# Design review: a nanobody against a TetR family regulator

The target is a bacterial transcriptional regulator of the TetR family. The site is a mostly helical surface where small and aliphatic side chains lie among polar and acidic ones. The binder is a nanobody (VHH) of 123 residues.

Target sequence: MGVLADTARTRLQQAAVDLFGERGFDSTTAAEIAARAGVTERTFFRHFADKREVLFDGQAVLLEALLAAIDDIPPDAPPLGTLFRAFRSVCPLLDANRPFSEPRQAVISATPALQERELAKTAALAAALAQALRARGVPDDRAAFAAQIGMAVFAHVTVDWLEKSEPGLTDRLDRAEQDLKTLL

Starting nanobody: QVQLVESGGGLVQAGGSLRLSCAASGFTDFPLRMGWYRQAPGKEREFVAAINVRFGTTYYADSVKGRFTISRDNAKNTVYLQMNSLKPEDTAVYYCAVRVITTGGPLELIEYWGQGTQVTVSS

A model of the two together, with the target as the first chain:
């Protein structure tokens, strides 16, 4: 598993999670992360603007999986329902990635600067999902509204799932979608 | 280790048909897309057809629409390319490719390629 993803980029991400967990975010330098990953500090900055960013690289990959799922859903499906179907489709990916995501989330939860960055990244994901909905013909205001609601729920459910063993992620998403319907 | 094995290439007369297969093995990751590319002598590799592994949506290059059909067998993790009404300009080495997301650590998009199978269409 780790051997198949043995790039400088992935080694830097794993090293950062490990060191932040061991020493704390503030006490860890990019040079130390690079050294742990077996690369130079120059190589670190070739891949990441700063040590915060090293924990958020996986969101672009997750977005790719979500966009692929959206592309396969009938274009006349309701916007928010489309997003929940896409979220459910990536649950197996998130389950398989839990050994990395769980310690990553623990570091973020303990670090205000990383929490702020996570919020910014969540907003960026919502904007990307809104653009995908617009590309399918959803009017601008409805696309933005659906994407912001959907991502807020998905982010909350994912974080809660990483902090607790039960229920599973798919069950959590199903419950959240039903709760939204009853609030309306 | 991920392996892609193409088969079904060969020599065929113009107007004929061939069926290519690509069997994928060794996946421990999250596959997104399987497809076919081709490369004629002296030309750049070009997209032919692809299928979304999770949902079955298909995509085709304009040059092959209506003549080629991509399909897959989920149980065997195998993708097929049915090539009908073949033309001399379809002559190329056909490559199978798979796009996956690796898991067990930080997420990464990776594309794997087969070794290729020759298709030759004589006039």
């Amino acid at each position: 598993m780790g051997v198949l993803a043995d790039t400088a980029r992935t080694r830097l991400q794993q090293a950062a999670v490990d060191l932040f967990g061991e020493r704390g975010f503030d006490s860890t330098t990019a040079a130390e992360i690079a050294a742990r990953a077996g690369v130079t500090e120059r190589t670190f900055f070739r891949h990441f603007a700063d040590k915060r960013e090293v924990l958020f690289d996986g969101q672009a990959v997750l977005l790719e999986a979500l966009l692929a799922a959206i592309d396969d859903i009938p274009p006349d499906a309701p916007p928010l329902g489309t997003l929940f179907r896409a979220f459910r489709s990536v649950c197996p990916l998130l389950d398989a990635n839990r050994p990395f995501s769980e310690p990553r989330q623990a570091v973020i939860s303990a670090t205000p600067a990383l929490q702020e960055r996570e919020l910014a990244k969540t907003a960026a994901l919502a904007a990307a999902l809104a653009q995908a909905l617009r590309a399918r013909g959803v009017p601008d205001d409805r696309a933005a509204f659906a994407a912001q609601i959907g991502m807020a729920v998905f982010a909350h459910v994912t974080v809660d799932w990483l902090e607790k063993s039960e229920p599973g992620l798919t069950d959590r998403l199903d419950r959240a979608e039903q709760d939204l319907k009853t609030l309306l | 280790q991920v392996q892609l094995v193409e088969s079904g290439g060969g020599l065929v007369q113009a107007g004929g048909s061939l069926r290519l297969s690509c069997a994928a093995s060794g996946f421990t990751d999250f596959p997104l897309r399987m497809g076919w590319y081709r490369q004629a002598p002296g030309k750049e590799r070009e997209f032919v057809a692809a299928i979304n592994v999770r949902f079955g949506t298909t995509y085709y290059a304009d040059s092959v629409k209506g003549r080629f059909t991509i399909s897959r067998d989920n149980a065997k993790n195998t993708v097929y390319l049915q090539m009908n009404s073949l033309k001399p300009e379809d002559t190329a080495v056909y490559y199978c490719a798979v796009r996956v997301i690796t898991t067990g650590g930080p997420l990464e998009l990776i594309e794997y390629w087969g070794q290729g199978t020759q298709v030759t269409v004589s006039s």

Numbering runs sequentially along each chain and follows no antibody scheme. All structures are computed, as is every judgment that a mutation strengthens, weakens or preserves binding; nothing is measured.

All three of the nanobody's binding loops (CDRs) reach the site at the start. CDR1 rests on target Ala65 and Leu93, and CDR2 meets target Ala68, Ala69, Asp72 and Ser89. CDR3 covers target Val61, Glu64, Leu93 and Asn97, extending toward Thr10, Gln13 and Phe100.

## Step 1: Glu108→Arg

Glu108→Arg versus the starting design: equivalent in predicted binding. In CDR3, the glutamate lies against target Thr7 and Thr10, whereas the arginine hydrogen-bonds to Thr10. The backbone of binder Gly104 also gains a hydrogen bond to target Asn97. Tolerance of a charge reversal suggests that charge matters little beside these neutral threonines. The starting design stays.

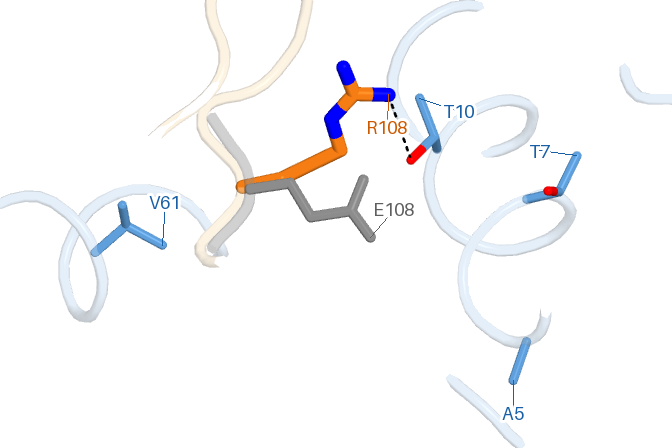
Glu108→Arg near target Thr7 and Thr10, with the old side chain gray, the new one orange and target residues blue. These views use one predicted model apiece and draw its polar contacts as dashes; the text counts only contacts that most of the models share.

## Step 2: Arg54→Gln

The modeled complex suggests that Arg54→Gln tightens binding relative to the starting design. The CDR2 arginine only grazes target Ser89 and Pro92. Glutamine settles against target Ala69 and hydrogen-bonds to Ser89, so a shorter, neutral side chain seems to suit these small residues better than a long, charged one. This variant becomes the best design so far.

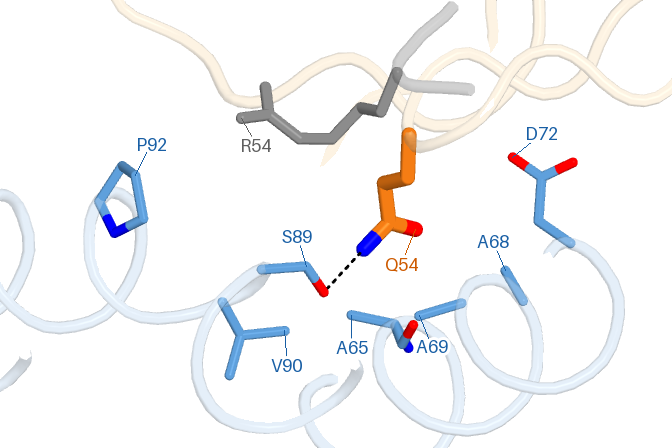
Arg54→Gln with target Ala69, Ser89 and Pro92.

## Step 3: Pro106→Leu

Following Pro106→Leu, the target is expected to be bound less well than by the best design so far. The CDR3 proline fits against target Thr10, Gln13 and Phe100. Leucine leaves Thr10, reaches the target stretch from Val54 to Asp57, and adds a backbone hydrogen bond to Gln13.

The pose shifts, with binder Gly104 and Gly105 bonding to target Asn97 and binder Leu107 reaching target Leu62. These extra contacts may not repay the loss of proline's compact shape and its restraint on the loop. Pro106 stays.

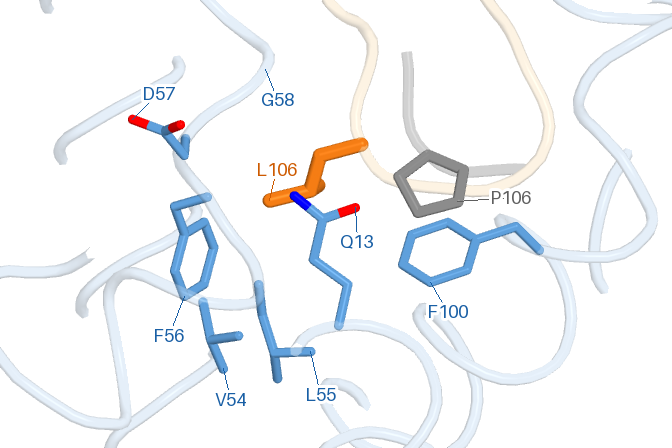
Pro106→Leu among target Gln13, Val54, Leu55, Asp57 and Phe100.

## Step 4: Thr103→Val

With Thr103→Val, the nanobody is predicted to bind about as strongly as the best design so far. The CDR3 threonine touches target Ala96, and valine extends that contact to Leu93 and Asn97. Binder Gly104 again bonds to target Asn97. Exchanging a hydroxyl for a methyl preserves the branched shape, which may be all this position needs. The mutation is not carried forward.

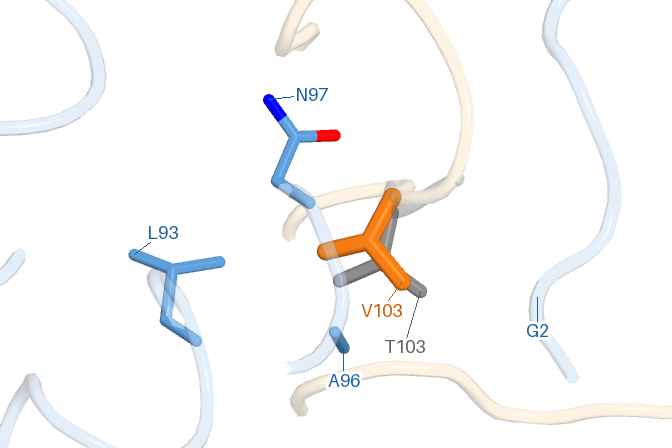
Thr103→Val beside target Leu93, Ala96 and Asn97.

## Step 5: Leu109→Phe

In the Leu109→Phe variant, the computed interaction is weaker than in the best design so far. The CDR3 leucine rests on target Glu64, and the ring touches Val61 as well. Binder Ile110 gains contact with target Val3 and Ala5, but binder Leu32 loses target Ala65, and binder Glu108 comes close to the like-charged target Asp57. Making room for the ring may therefore cost packing and introduce repulsion elsewhere. Leu109 stays.

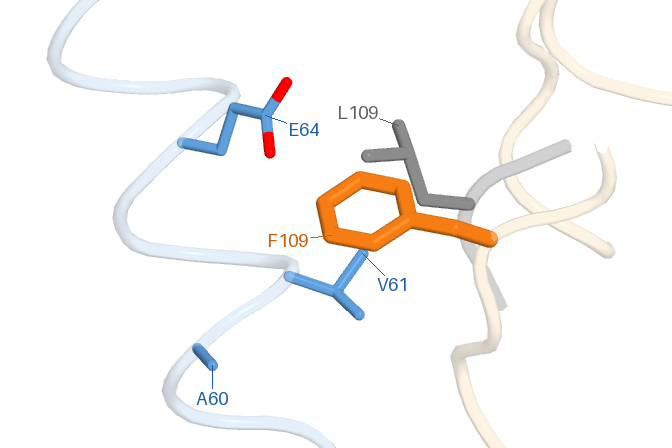
Leu109→Phe next to target Ala60, Val61 and Glu64.

## Step 6: Phe55→Thr, Pro106→Ala and Leu107→Phe

Three mutations are made together: Phe55→Thr, Pro106→Ala and Leu107→Phe. The predicted outcome is a large decline from the best design so far. In CDR2, Phe55 spans target Ala69, Asp72, Ile73 and Ser89, while threonine keeps only Asp72, to which it hydrogen-bonds. Binder Ala106 trades the proline's packing for contact with target Asp57 and backbone bonds to Arg9 and Gln13. Binder Phe107 keeps the leucine's partners and adds target Leu62 and Leu94.

The pose moves, and binder Leu109 leaves target Glu64. Lost packing at positions 55 and 106 is a plausible cause, but the three effects cannot be separated. None of the mutations is kept.

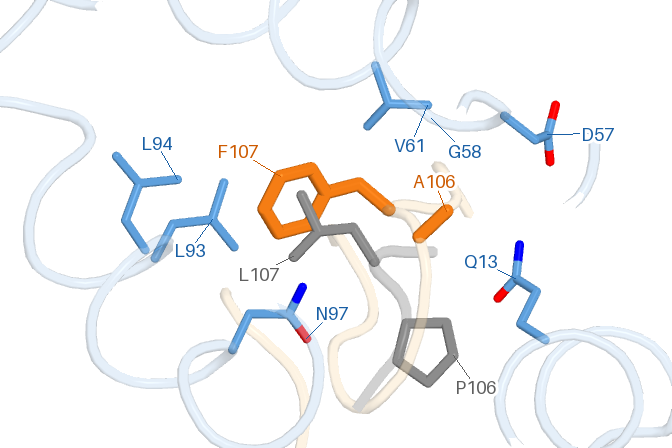
Leu107→Phe and Pro106→Ala with target Gln13, Asp57, Val61, Leu93 and Leu94.

## Step 7: Ile110→Val

Ile110→Val versus the best design so far: about equal in modeled binding. Neither side chain holds a steady contact with the target from this CDR3 position, so removing one carbon probably changes little at the interface. Ile110 stays.

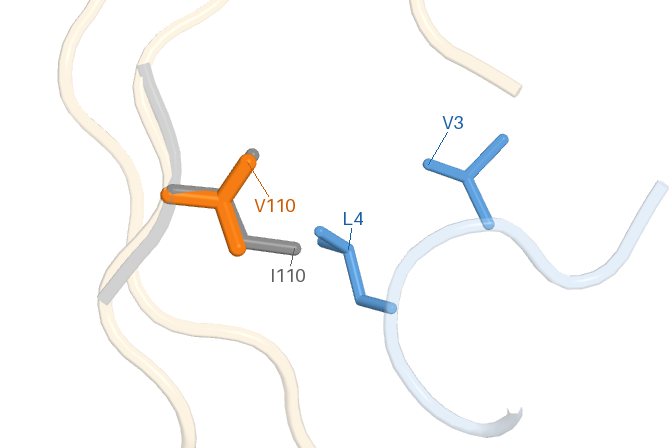
Ile110→Val with target Val3 and Leu4.

## Step 8: Leu107→Asn

The modeled complex suggests that Leu107→Asn greatly loosens binding compared with the best design so far. The CDR3 leucine lies against target Val61, Leu93 and Asn97. Asparagine keeps Val61 and hydrogen-bonds to Asn97, but loses Leu93. Because the two side chains are similar in size, polarity is the likely problem: an amide gives up favorable contact with water to sit on a largely hydrophobic patch, and one hydrogen bond may not compensate. Leu107 stays.

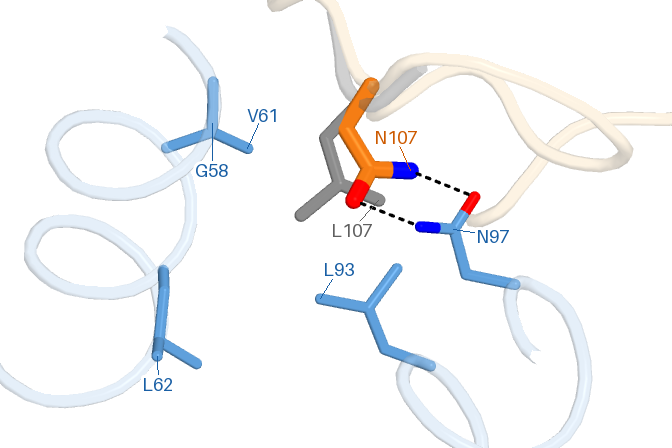
Leu107→Asn among target Val61, Leu93 and Asn97.

## Step 9: Val53→Ile, Phe55→Val and Pro106→Trp

Following Val53→Ile, Phe55→Val and Pro106→Trp, predicted binding is far worse than for the best design so far. Binder position 53 has no steady target contact before or after. Binder Val55 retains only target Asp72 from the ring's broad footprint. Binder Trp106 keeps target Gln13 and Phe100, loses Thr10, and spreads over Val54, Leu55 and Asp57, hydrogen-bonding to the Val54 backbone.

Binder Phe30 and Gly104 gain contacts with target Pro92 and Asn97, respectively. As in step 6, replacing both Phe55 and Pro106 accompanies a large loss, though neither can be blamed alone. All three mutations are dropped.

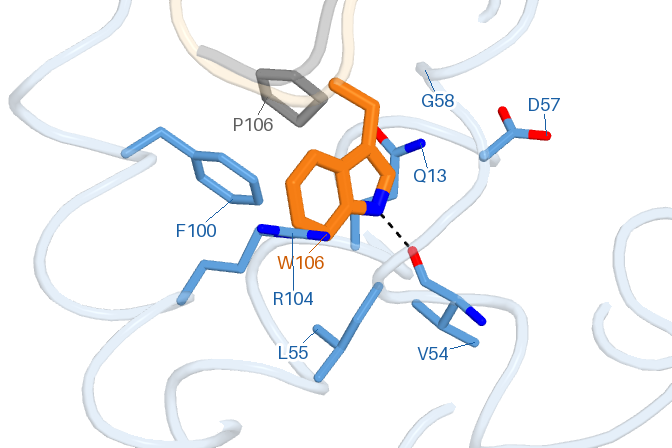
Pro106→Trp with target Gln13, Val54, Leu55, Asp57 and Phe100.

## Step 10: Thr57→Val

With Thr57→Val, the nanobody is expected to bind more strongly than the best design so far. The CDR2 threonine hydrogen-bonds to target Asp72 through both side chain and backbone, whereas valine simply rests against it.

Elsewhere, binder Leu32 gains target Ala68, binder Gln54 bonds to the backbone of target Ala65, and binder Gly104 bonds to target Asn97. Target Glu64 loses its salt bridge with binder Arg99 and its contact with binder Leu109. The local contacts do not explain the gain, which may come from the loops seating differently. Val57 joins Gln54 in the best design so far.

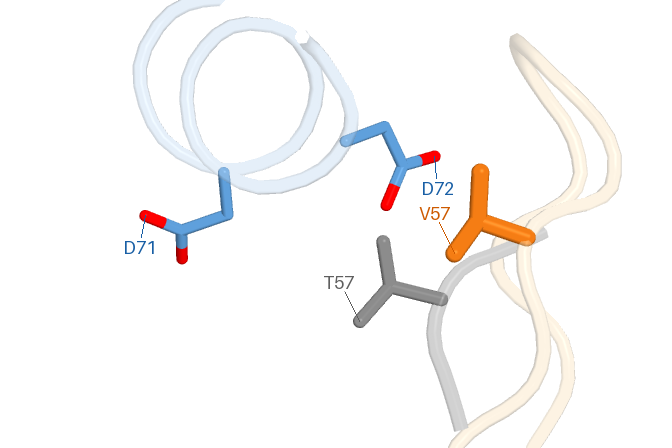
Thr57→Val beside target Asp71 and Asp72.

## Step 11: Gly105→Asn

In the Gly105→Asn variant, the predicted interaction is much weaker than in the best design so far. The backbone of this CDR3 glycine hydrogen-bonds to target Asn97. The variant cannot be placed reliably on the target, so its contacts are unknown. The loop may need glycine's flexibility or small size to approach so closely. Gly105 stays.

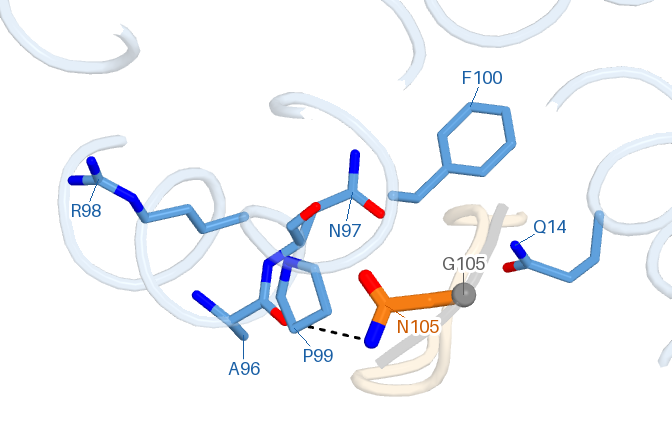
Gly105→Asn with target Ala96, Asn97 and Phe100.

## Step 12: Phe55→Asn, Pro106→Tyr and Ile110→Tyr

The binder receives Phe55→Asn, Pro106→Tyr and Ile110→Tyr. The computed result is a steep decline in binding from the best design so far. Beforehand, Phe55 covers the target patch around Ala69 and Ile73, Pro106 meets target Thr10, Gln13 and Phe100, and Ile110 touches target Val3. No trustworthy pose emerges afterward. The result fits the earlier losses involving positions 55 and 106 without isolating a cause, and the mutations are discarded.

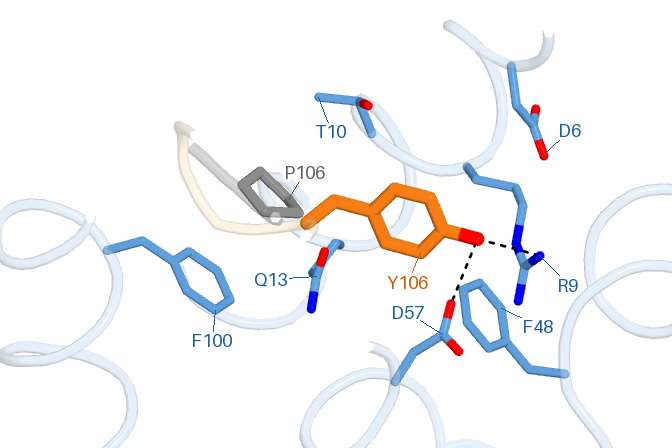
Pro106→Tyr with target Arg9, Thr10, Gln13 and Phe100.

## Step 13: Glu108→Arg

Glu108→Arg versus the best design so far, which now carries Gln54 and Val57: equivalent in predicted binding. The glutamate rests on target Thr10, while arginine only brushes Ala5, Thr10 and Val61. As in step 1, this position seems peripheral and accepts either charge. The mutation is not adopted at this step.

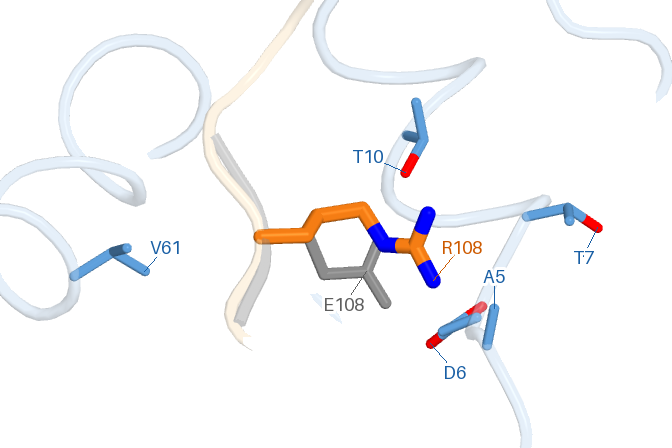
Glu108→Arg near target Ala5, Thr10 and Val61.

## Step 14: Leu109→Phe

The modeled complex suggests that Leu109→Phe sharply loosens binding relative to the best design so far. Here the leucine touches target Val61, and the ring adds Glu64. The salt bridge from binder Arg99 to target Glu64 returns, and binder Tyr59 bonds to target Asp71.

However, binder Leu32 trades target Ala65 and Ala68 for Glu64, and binder Asn52 loses its hydrogen bond to target Asp72. Both tests of this mutation take Leu32 off Ala65, suggesting that bulk here in CDR3 disturbs the seating of CDR1. Leu109 stays.

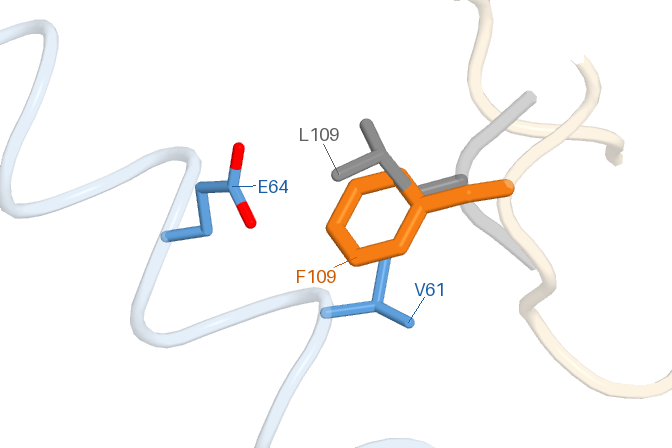
Leu109→Phe beside target Val61 and Glu64.

## Step 15: Ile101→Arg, Gly104→Phe and Leu107→Gln

Following Ile101→Arg, Gly104→Phe and Leu107→Gln, the target is expected to be bound far less well than by the best design so far. Before these CDR3 mutations, Ile101 bridges target Val61 and Leu93, Gly104 bonds to target Asn97, and Leu107 touches target Gly58, Val61 and Asn97. The variant's placement is too uncertain to assign contacts. Charge and polarity on a hydrophobic patch could be responsible, as could a ring in place of glycine. None is carried forward.

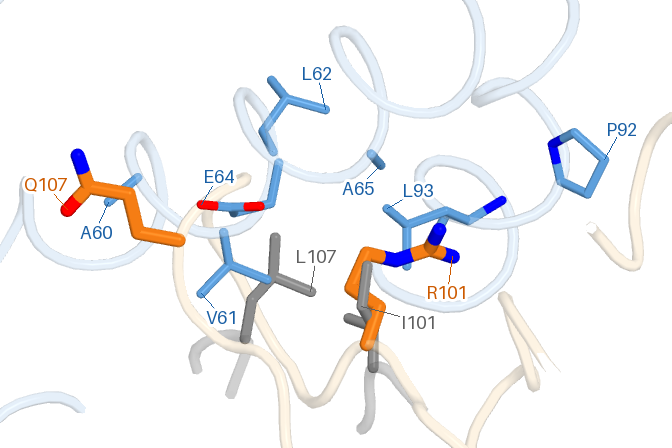
Leu107→Gln and Ile101→Arg laid onto the earlier design's pose, with target Val61, Glu64 and Leu93.

## Step 16: Leu32→Phe, Asn52→Ser and Glu108→Arg

With Leu32→Phe, Asn52→Ser and Glu108→Arg, the nanobody is predicted to bind more strongly than the best design so far. In CDR1, Phe32 keeps target Ala68 and gives up Ala65. In CDR2, the smaller Ser52 preserves the hydrogen bond to target Asp72 without the asparagine's packing. Binder Arg108 merely skims target Asp6, Thr10 and Val61, where glutamate rests on Thr10.

Binder Arg33 now forms a salt bridge with target Asp72 and a hydrogen bond to the Ala68 backbone, and binder Thr103 reaches target Asn97. Binder Gln54 loses its bonds to target Ala65 and Ser89 and its contact with Ala69. Recruiting Arg33 may explain the gain. Glu108→Arg alone is neutral in earlier backgrounds, which hints at the other two mutations, but neither is isolated. All three are kept.

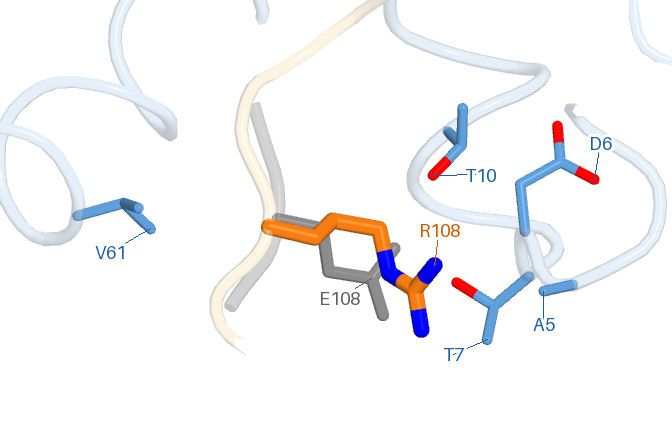
Glu108→Arg near target Asp6, Thr10 and Val61.

## Step 17: Thr103→Val

In the Thr103→Val variant, the computed interaction stays about level with the best design so far. Threonine touches target Ala96 and Asn97, and valine only Ala96. Valine widens the contact in step 4 and narrows it here with the same outcome, so the hydroxyl appears dispensable. Thr103 stays.

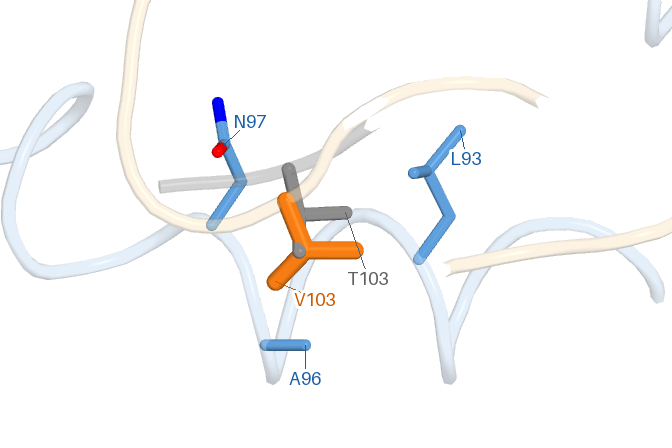
Thr103→Val with target Leu93, Ala96 and Asn97.

## The final design and what the target wants

The best design overall comes from step 16 and carries Leu32→Phe, Asn52→Ser, Arg54→Gln, Thr57→Val and Glu108→Arg. It is predicted to bind far better than the start, and its interface is modeled with confidence.

Final nanobody: QVQLVESGGGLVQAGGSLRLSCAASGFTDFPFRMGWYRQAPGKEREFVAAISVQFGVTYYADSVKGRFTISRDNAKNTVYLQMNSLKPEDTAVYYCAVRVITTGGPLRLIEYWGQGTQVTVSS

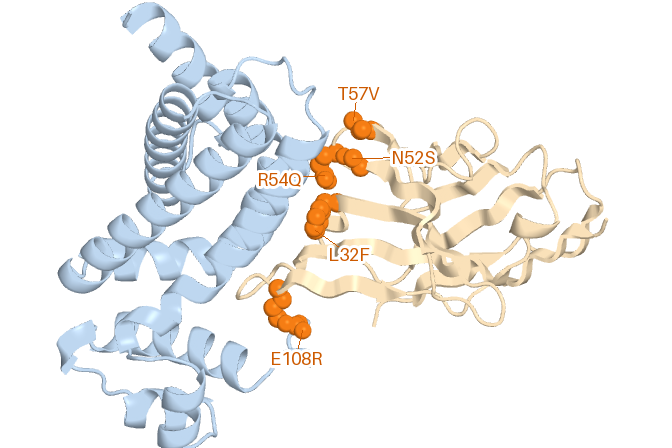
The final complex, with the target pale blue, the binder pale orange and side chains that differ from the start as orange spheres.

In CDR3, the predictions favor aliphatic side chains, Ile101 and Leu107, over the target's Val61 and Leu93 patch, which CDR1's Phe30 also touches. They favor glycines at binder positions 104 and 105, whose backbones bond to target Asn97, and a compact Pro106 against target Thr10, Gln13 and Phe100. Single mutations support Gly105, Pro106, Leu107 and Leu109; the case for Ile101 and Gly104 rests on contacts and a combined change.

Every predicted gain includes a mutation in CDR2, facing the target surface around Ala69, Asp72 and Ser89. The favored arrangement surrounds target Asp72 with a salt bridge from binder Arg33, hydrogen bonds from Ser52 and Tyr59, and packing from Val57. Alongside, binder Phe32 rests on target Ala68 and a neutral Gln54 on target Ser89. Binder Phe55 supplies broad aromatic contact, though it is only ever replaced together with Pro106.

The predictions argue against a polar residue at binder position 107, larger residues at 105 or 106, and phenylalanine at 109. They tolerate either charge at 108 and valine at 103 or 110. Added contacts alone are a poor guide on this target, because a larger side chain can touch more of it while unsettling the rest of the interface.